The target is a thymidylate kinase-like domain-containing protein from the Parcubacteria group: MFICLEGIAGSGKTTQTKLLADYLKNVKKKEIFTSAVYEGERRKVVSDFMNASGIKLDQNAVMFLFQALHAAQYHEVKNALSINKTVIADRWRYSFFAHHVYQDTFGKNENLMFQLDLLAYRSLEPVSIPPKLRHSL

The starting design is a 71-residue minibinder: DDDDGFQIDVEDDDGNKASFRLSEKITIVIIELRKDAVILTNKKGKTVAIPFNKPPVEIDEDDDGDLVIVN

Predicted starting complex, target first:
Amino acid sequence: MFICLEGIAGSGKTTQTKLLADYLKNVKKKEIFTSAVYEGERRKVVSDFMNASGIKLDQNAVMFLFQALHAAQYHEVKNALSINKTVIADRWRYSFFAHHVYQDTFGKNENLMFQLDLLAYRSLEPVSIPPKLRHSL
Amino acid sequence: DDDDGFQIDVEDDDGNKASFRLSEKITIVIIELRKDAVILTNKKGKTVAIPFNKPPVEIDEDDDGDLVIVN
Repeated sequence: MFICLEGIAGSGKTTQTKLLADYLKNVKKKEIFTSAVYEGERRKVVSDFMNASGIKLDQNAVMFLFQALHAAQYHEVKNALSINKTVIADRWRYSFFAHHVYQDTFGKNENLMFQLDLLAYRSLEPVSIPPKLRHSL
Repeated sequence: DDDDGFQIDVEDDDGNKASFRLSEKITIVIIELRKDAVILTNKKGKTVAIPFNKPPVEIDEDDDGDLVIVN
């Protein structure tokens, strides 16, 4: 089973992730892998990289660093699913678009961003973006 | 904006998919996969069934605390 949650910060997503994980683990006795792509040691390394020069990093470098986090997430999630764990992803492929495409950083390059998404998540179908979620991010 | 909620996407082991949006006021405490649907239970013990392989839906909570599908 694969569950992912997408939404803005402060939307209750983290609390909801914990409640569902606790139920599946403690009541349904599932082995759980939780993937939080924008948290943990890799995210901290990205933050340290972005701040290392004291000069604001360019938009392409920032986008590549965050896409590296997404590619690493794919690998971990694929591995967890291959050993029959239930995966709960706190953010998935759509969060890349929300931060880099729909906030006008790379909006005119949307086709390129879809290609980068396919590269990071290569063995999965292209993301389907609900119109309402597209506007809330 | 009314969209302070978030989306949940669920895929079972057979590749069946369900997508739904929860408003910020809703908390789901139980998720159960059935053959043809995802069953959600809120803090008040009310349930809703979301069929697999259908367009995404929005879930709301009415004045009695019942979960309702809003398209």

The site is a β-strand and its neighbouring helices. Binder Gln7, Asp9 and Glu11 make backbone hydrogen bonds with target Glu6, Cys4 and Phe2, while the binder's third strand lies against the target helix bearing Leu20, Tyr23 and Leu24. All structures and binding effects here are computed, not measured. Each step edits the parent sequence, the best design so far.

## Step 1: G5A and I28S

Predicted affinity diminishes with G5A and I28S. In the parent, binder Gly5 grazes target Gly7 and Ser11, and the backbone of binder Ile28 hydrogen-bonds to target Gln16. The variant cannot be placed reliably. Alanine may restrict one loop, or serine loosen the other.

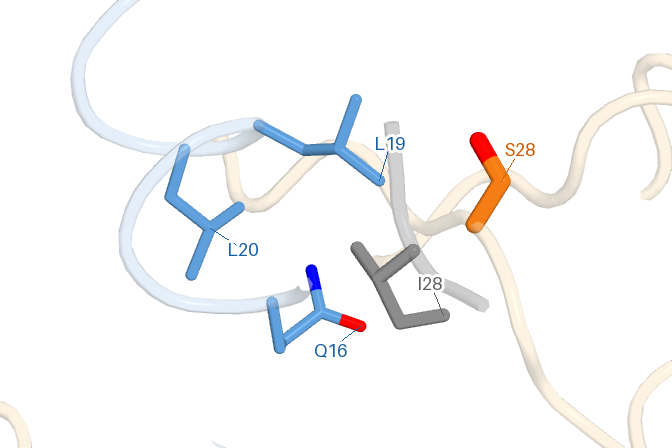
I28S laid onto the parent's pose, with the old side chain gray, the new one orange, and target Gln16, Leu19 and Leu20 blue. Dashes in these pictures mark polar contacts in a single prediction; the text goes by what most predictions agree on, which may be fewer bonds.

## Step 2: G5L, L33M and P56G

For G5L, L33M and P56G, modelled binding deteriorates. Binder Leu33 had rested on target Met1, Pro56 had no stable contact, and no convincing complex now emerges. Gly5 is again replaced, but other edits accompany it both times, so its role is unresolved.

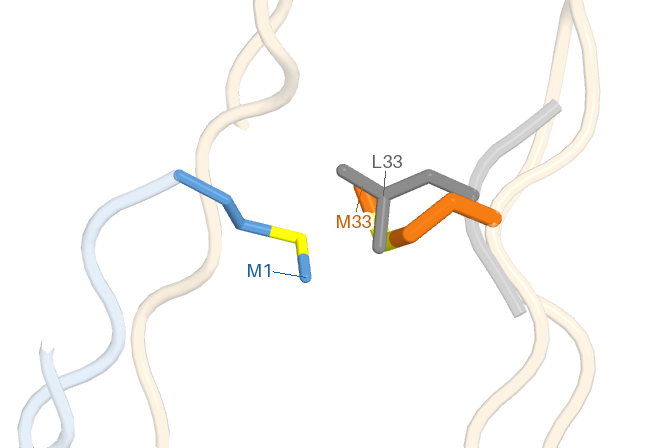
L33M beside target Met1.

## Step 3: D13I

With D13I, the binder is expected to hold the target less tightly. Binder Asp13 hydrogen-bonds to the backbone of target Met1, which an isoleucine side chain cannot do. The variant's placement is uncertain, suggesting that this parent benefits from a polar residue here.

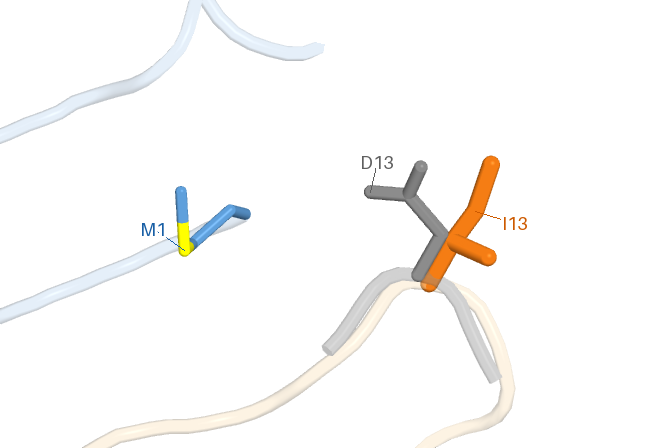
D13I laid onto the parent's pose, near target Met1.

## Step 4: D4H and F6E

The D4H and F6E variant is predicted to bind far more weakly, with no dependable pose. Binder Asp4 only brushes the target, but Phe6 nestles against target Leu5, Ser11, Gly12, Lys13 and Gln16. Putting a carboxylate in place of that ring is the likelier cost, though the edits are not separated.

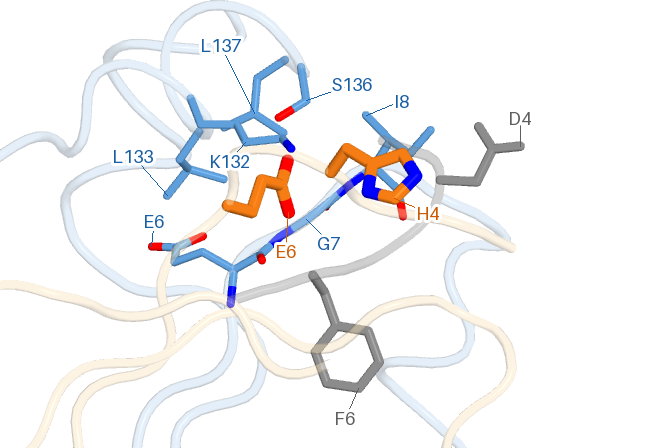
F6E and D4H laid onto the parent's pose, with target Glu6, Gly7, Ile8, Lys132 and Leu133.

## Step 5: I30D

I30D makes predicted binding much stronger. Binder Ile30 leaned on target Tyr23; aspartate keeps that contact and adds packing and a salt bridge with target Lys28. Matching that positive charge plausibly explains the gain.

Binder Val10, Glu11 and Thr27 also pick up packing on target Met1, Phe2 and Leu19, respectively. Binder Ile31 leaves target Leu24, and the hydrogen bond from binder Asp13 disappears, so it seems dispensable here. I30D enters the parent sequence.

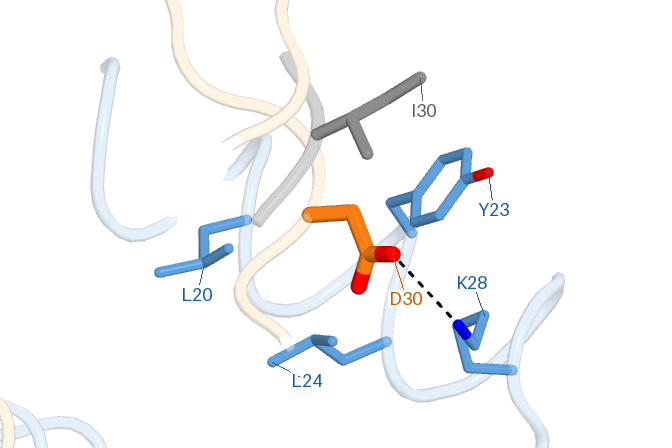
I30D among target Leu20, Tyr23, Leu24 and Lys28.

## Step 6: D1N, L22E and D30G

Computed affinity falls with D1N, L22E and D30G. Binder Gly30 gives up the salt bridge to target Lys28 and hardly reaches Tyr23, while binder residue 1 lets go of target Lys132. Binder Glu22 sits closer against target Gln16 and Ile31 gains helix contacts, apparently without compensating. This fits a real role for Asp30.

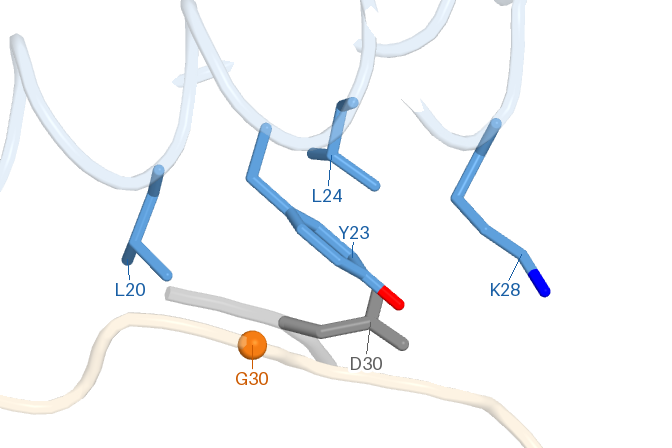
D30G facing target Leu20, Tyr23, Leu24 and Lys28.

## Step 7: I8Y, E32L and L33I

For I8Y, E32L and L33I, predicted binding deteriorates sharply. Binder Tyr8 still lies on target Leu5 and adds a hydrogen bond to Gln16, and binder Ile33 stays on target Met1. However, binder Leu32 forfeits a second salt bridge to target Lys28, and binder Phe6 comes off target Leu5. Either the lost charge or crowding by tyrosine could be responsible.

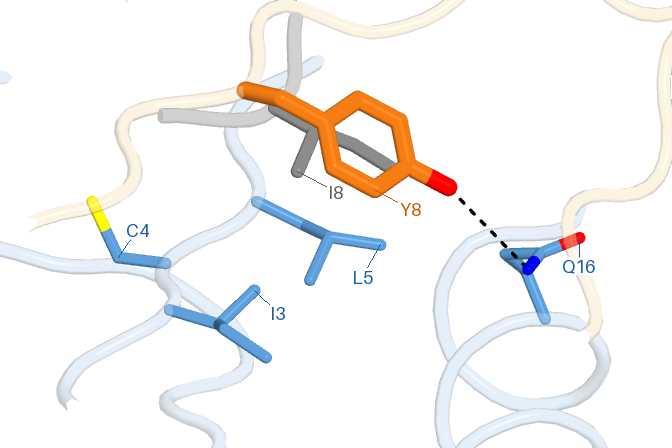
I8Y with target Ile3, Cys4, Leu5 and Gln16.

## Step 8: V29K

With V29K, the binder is expected to bind much as before. Lysine lies against target Tyr23 as valine did, presumably through its aliphatic stem. Binder Lys43 gains contact with target Leu19 without evident benefit, and the parent keeps Val29.

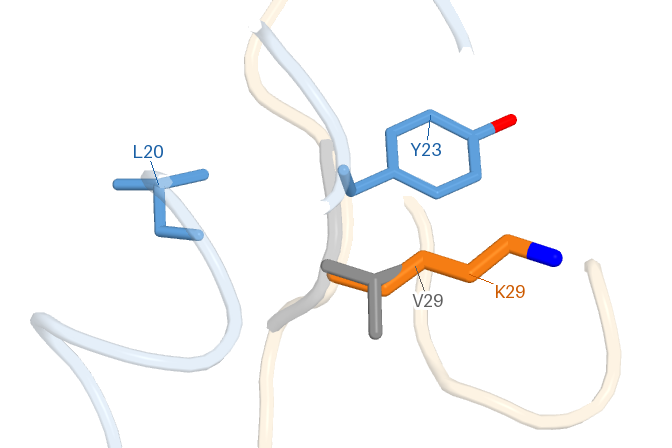
V29K beside target Leu20 and Tyr23.

## Step 9: D13Y, D30M and I31Y

The D13Y, D30M and I31Y variant is predicted to bind far less tightly, and its position on the target is unresolved. Binder Asp13 was by now marginal, but methionine cannot replace the salt bridge from binder Asp30. Tyrosine may also be too bulky where binder Ile31 meets target Ile3 and Leu20.

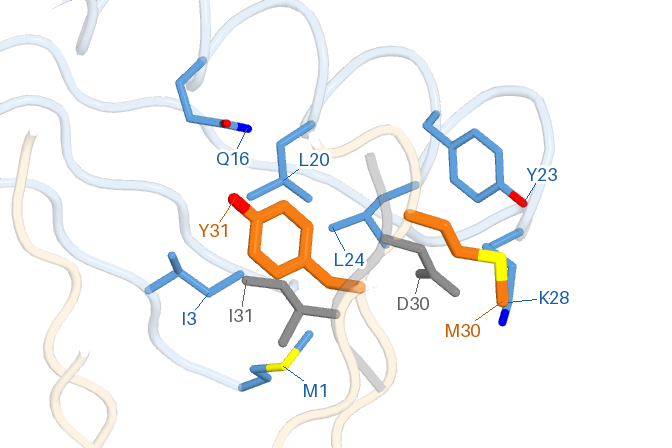
I31Y and D30M laid onto the parent's pose, with target Ile3, Leu20, Tyr23 and Lys28.

## Step 10: E11Q and E24S

E11Q and E24S make little difference to modelled binding and are not kept. Binder Gln11 loses packing on target Phe2 but retains the backbone hydrogen bond, which needs no charge. Binder residue 24 only skims target Ser11 and Gly12 in either form.

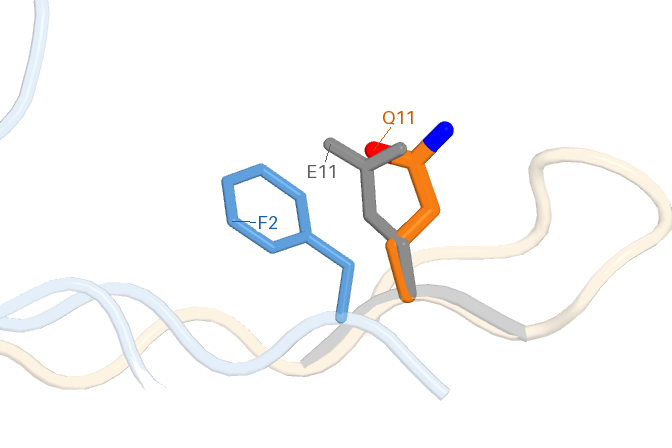
E11Q next to target Phe2.

## Step 11: D1T, F6Y and V10Y

Predicted affinity drops steeply with D1T, F6Y and V10Y, leaving no trustworthy complex. In the parent, binder Asp1 touches target Lys132, binder Phe6 fits against target Leu5 and Ser11 to Lys13, and binder Val10 covers target Met1 and Ile3. The latter two sites may lack room for tyrosine.

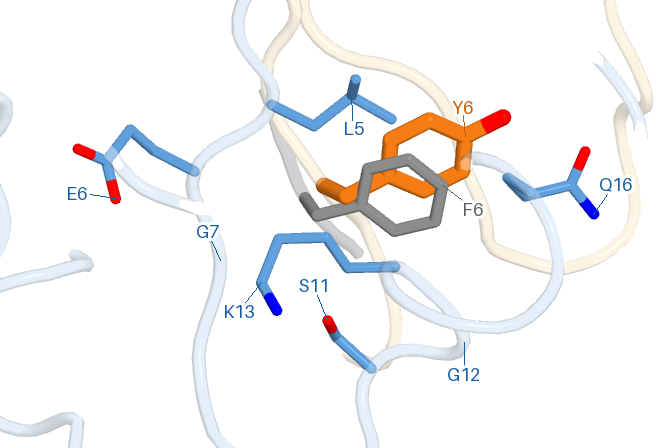
F6Y among target Leu5, Ser11, Gly12, Lys13 and Gln16.

## Step 12: D4A and I31E

For D4A and I31E, computed binding deteriorates greatly. The contacts hardly change: binder residue 4 still grazes target Ser11, and binder Glu31 sits on target Ile3 and Leu20 as isoleucine did. The probable cost is stripping water from a carboxylate against hydrocarbon side chains, although D4A may contribute.

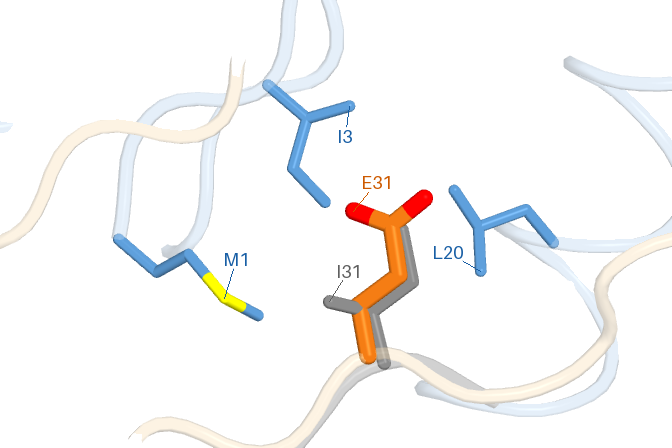
I31E with target Met1, Ile3 and Leu20.

## Step 13: D4L, D9W and V10A

With D4L, D9W and V10A, the binder is expected to bind far more weakly. Binder Trp9 keeps its pairing with target Cys4 and spreads onto Glu6, Tyr94 and Leu133. Binder Ala10, however, loses valine's packing on target Met1 and Ile3, and binder Leu4 makes no lasting contact. The extra aromatic surface may not repay that gap, or may itself fit poorly.

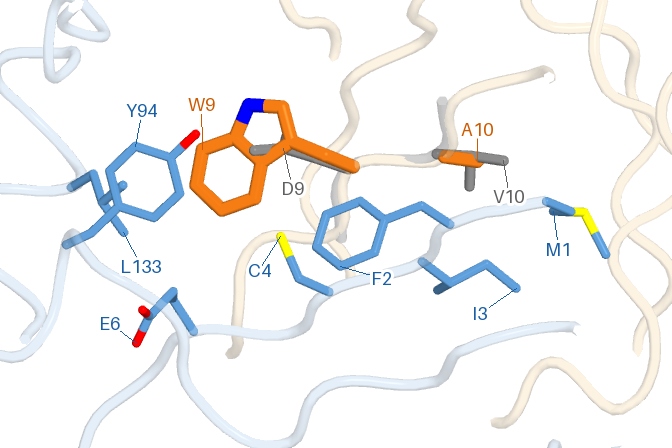
D9W and V10A with target Met1, Ile3, Cys4, Glu6, Tyr94 and Leu133.

## Step 14: F6V, Q7W and V29K

The F6V, Q7W and V29K variant is predicted to bind more tightly and becomes the parent sequence. Where binder Gln7 touched target Pro130, tryptophan lies across target Glu6, Lys132 and Leu133, with the backbone pairing intact. The smaller binder Val6 retains target Leu5, Ser11 and Lys13. Binder Lys29 and Lys43 reach target Leu19, and binder Asp9 gains a hydrogen bond to target Tyr94.

V29K alone was neutral, which points toward positions 6 and 7. The indole's broad packing is an attractive explanation, but it is not isolated.

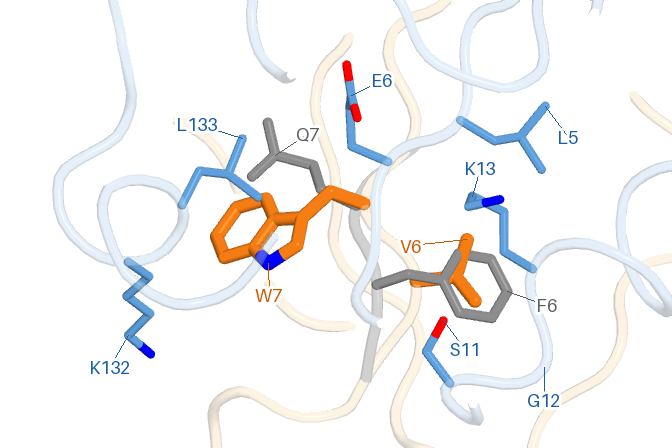
F6V and Q7W with target Leu5, Glu6, Ser11, Lys13, Lys132 and Leu133.

## Step 15: W7E and K29V

W7E and K29V make predicted binding weaker. Binder Glu7 keeps the backbone pairing but loses target Lys132 and Leu133, and brings a like charge beside target Glu6. Binder Val29 holds only target Tyr23, and the hydrogen bond to target Tyr94 goes. Since valine and lysine were earlier interchangeable at 29, W7E is the likelier cause.

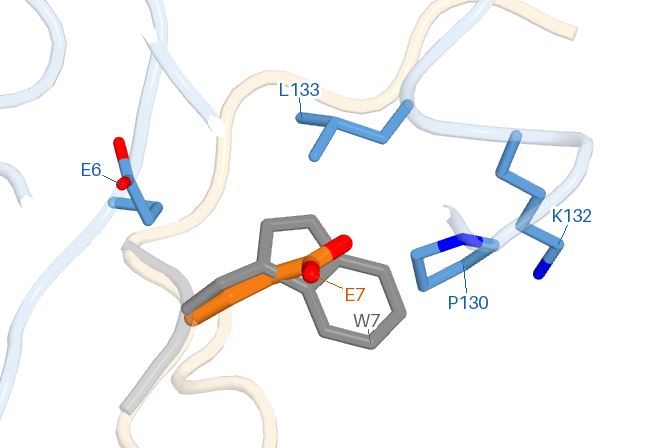
W7E with target Glu6, Pro130, Lys132 and Leu133.

## Step 16: D3N and E58D

Computed affinity improves with D3N and E58D, and both are carried forward. Binder Asn3 loses a faint contact with target Ser136, while binder Asp58 preserves the salt bridge to target Lys132. These contacts do not explain the gain. A small resettling might, as binder Asp4, Trp7 and Arg21 now meet target Ile8, Pro130 and Lys132, respectively.

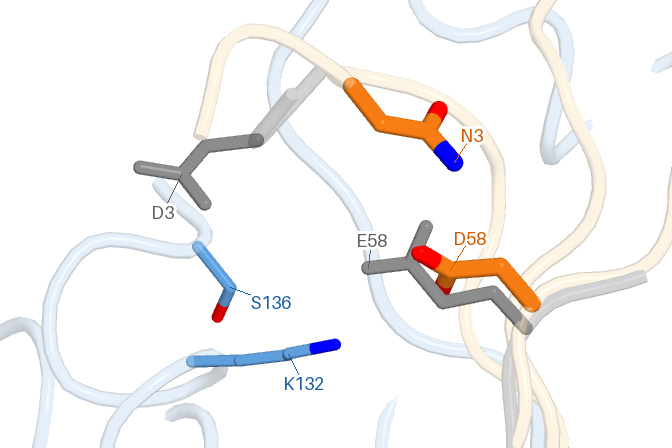
D3N and E58D with target Lys132 and Ser136.

## Step 17: N71Q

For N71Q, modelled binding is essentially unchanged. Either amide at the binder's C-terminus only brushes target Lys132, so an extra methylene seems to offer nothing. The parent keeps Asn71.

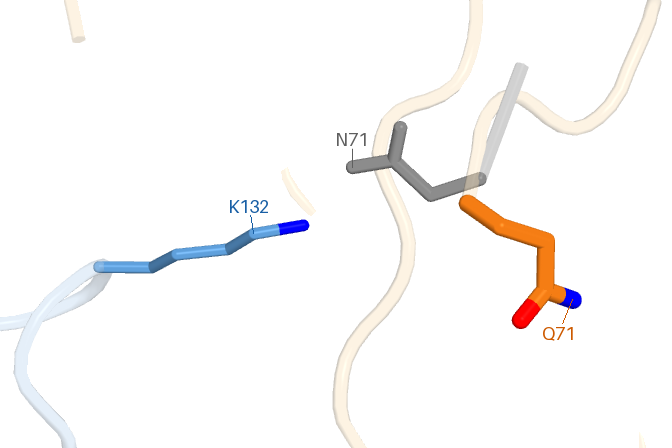
N71Q near target Lys132.

## What the target wants

The best design comes from step 16, carries D3N, F6V, Q7W, V29K, I30D and E58D, and is predicted to bind far better than the start: DDNDGVWIDVEDDDGNKASFRLSEKITIKDIELRKDAVILTNKKGKTVAIPFNKPPVDIDEDDDGDLVIVN

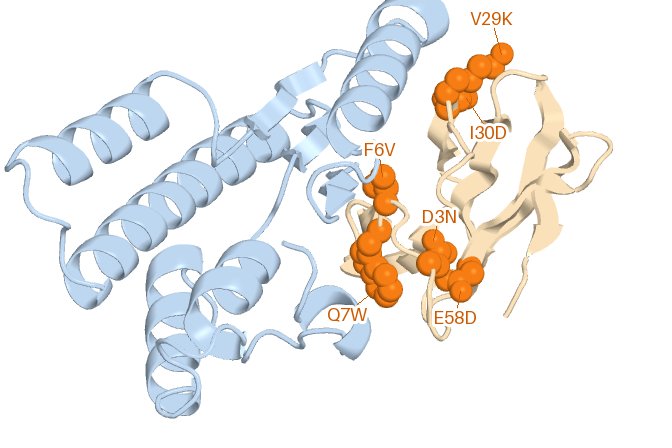
The final complex, with the target pale blue, the binder pale orange and side chains that differ from the start as orange spheres.

The predictions favor a binder strand paired through residues 7, 9 and 11 with target Glu6, Cys4 and Phe2. Aliphatic side chains at binder positions 6, 8, 10, 31 and 33 cover target Met1, Ile3, Leu5 and Leu20, with phenylalanine also accommodated at 6. Tryptophan at binder position 7 appears to suit target Pro130, Lys132 and Leu133.

Around this core, they favor acids facing lysines: binder Asp30, the clearest single gain, and Glu32 at target Lys28, and binder Asp58 at target Lys132. Binder positions 11, 24, 29 and 71 tolerate the edits tried.

They argue against glutamate at binder positions 6, 7 or 31, tyrosine at 6, 8, 10 or 31, alanine at 10, and removing the acids at 30 or 32. These warnings come from combined edits, so each is less certain than the overall preference for closely fitted hydrophobic side chains in the middle and complementary charges at the rim.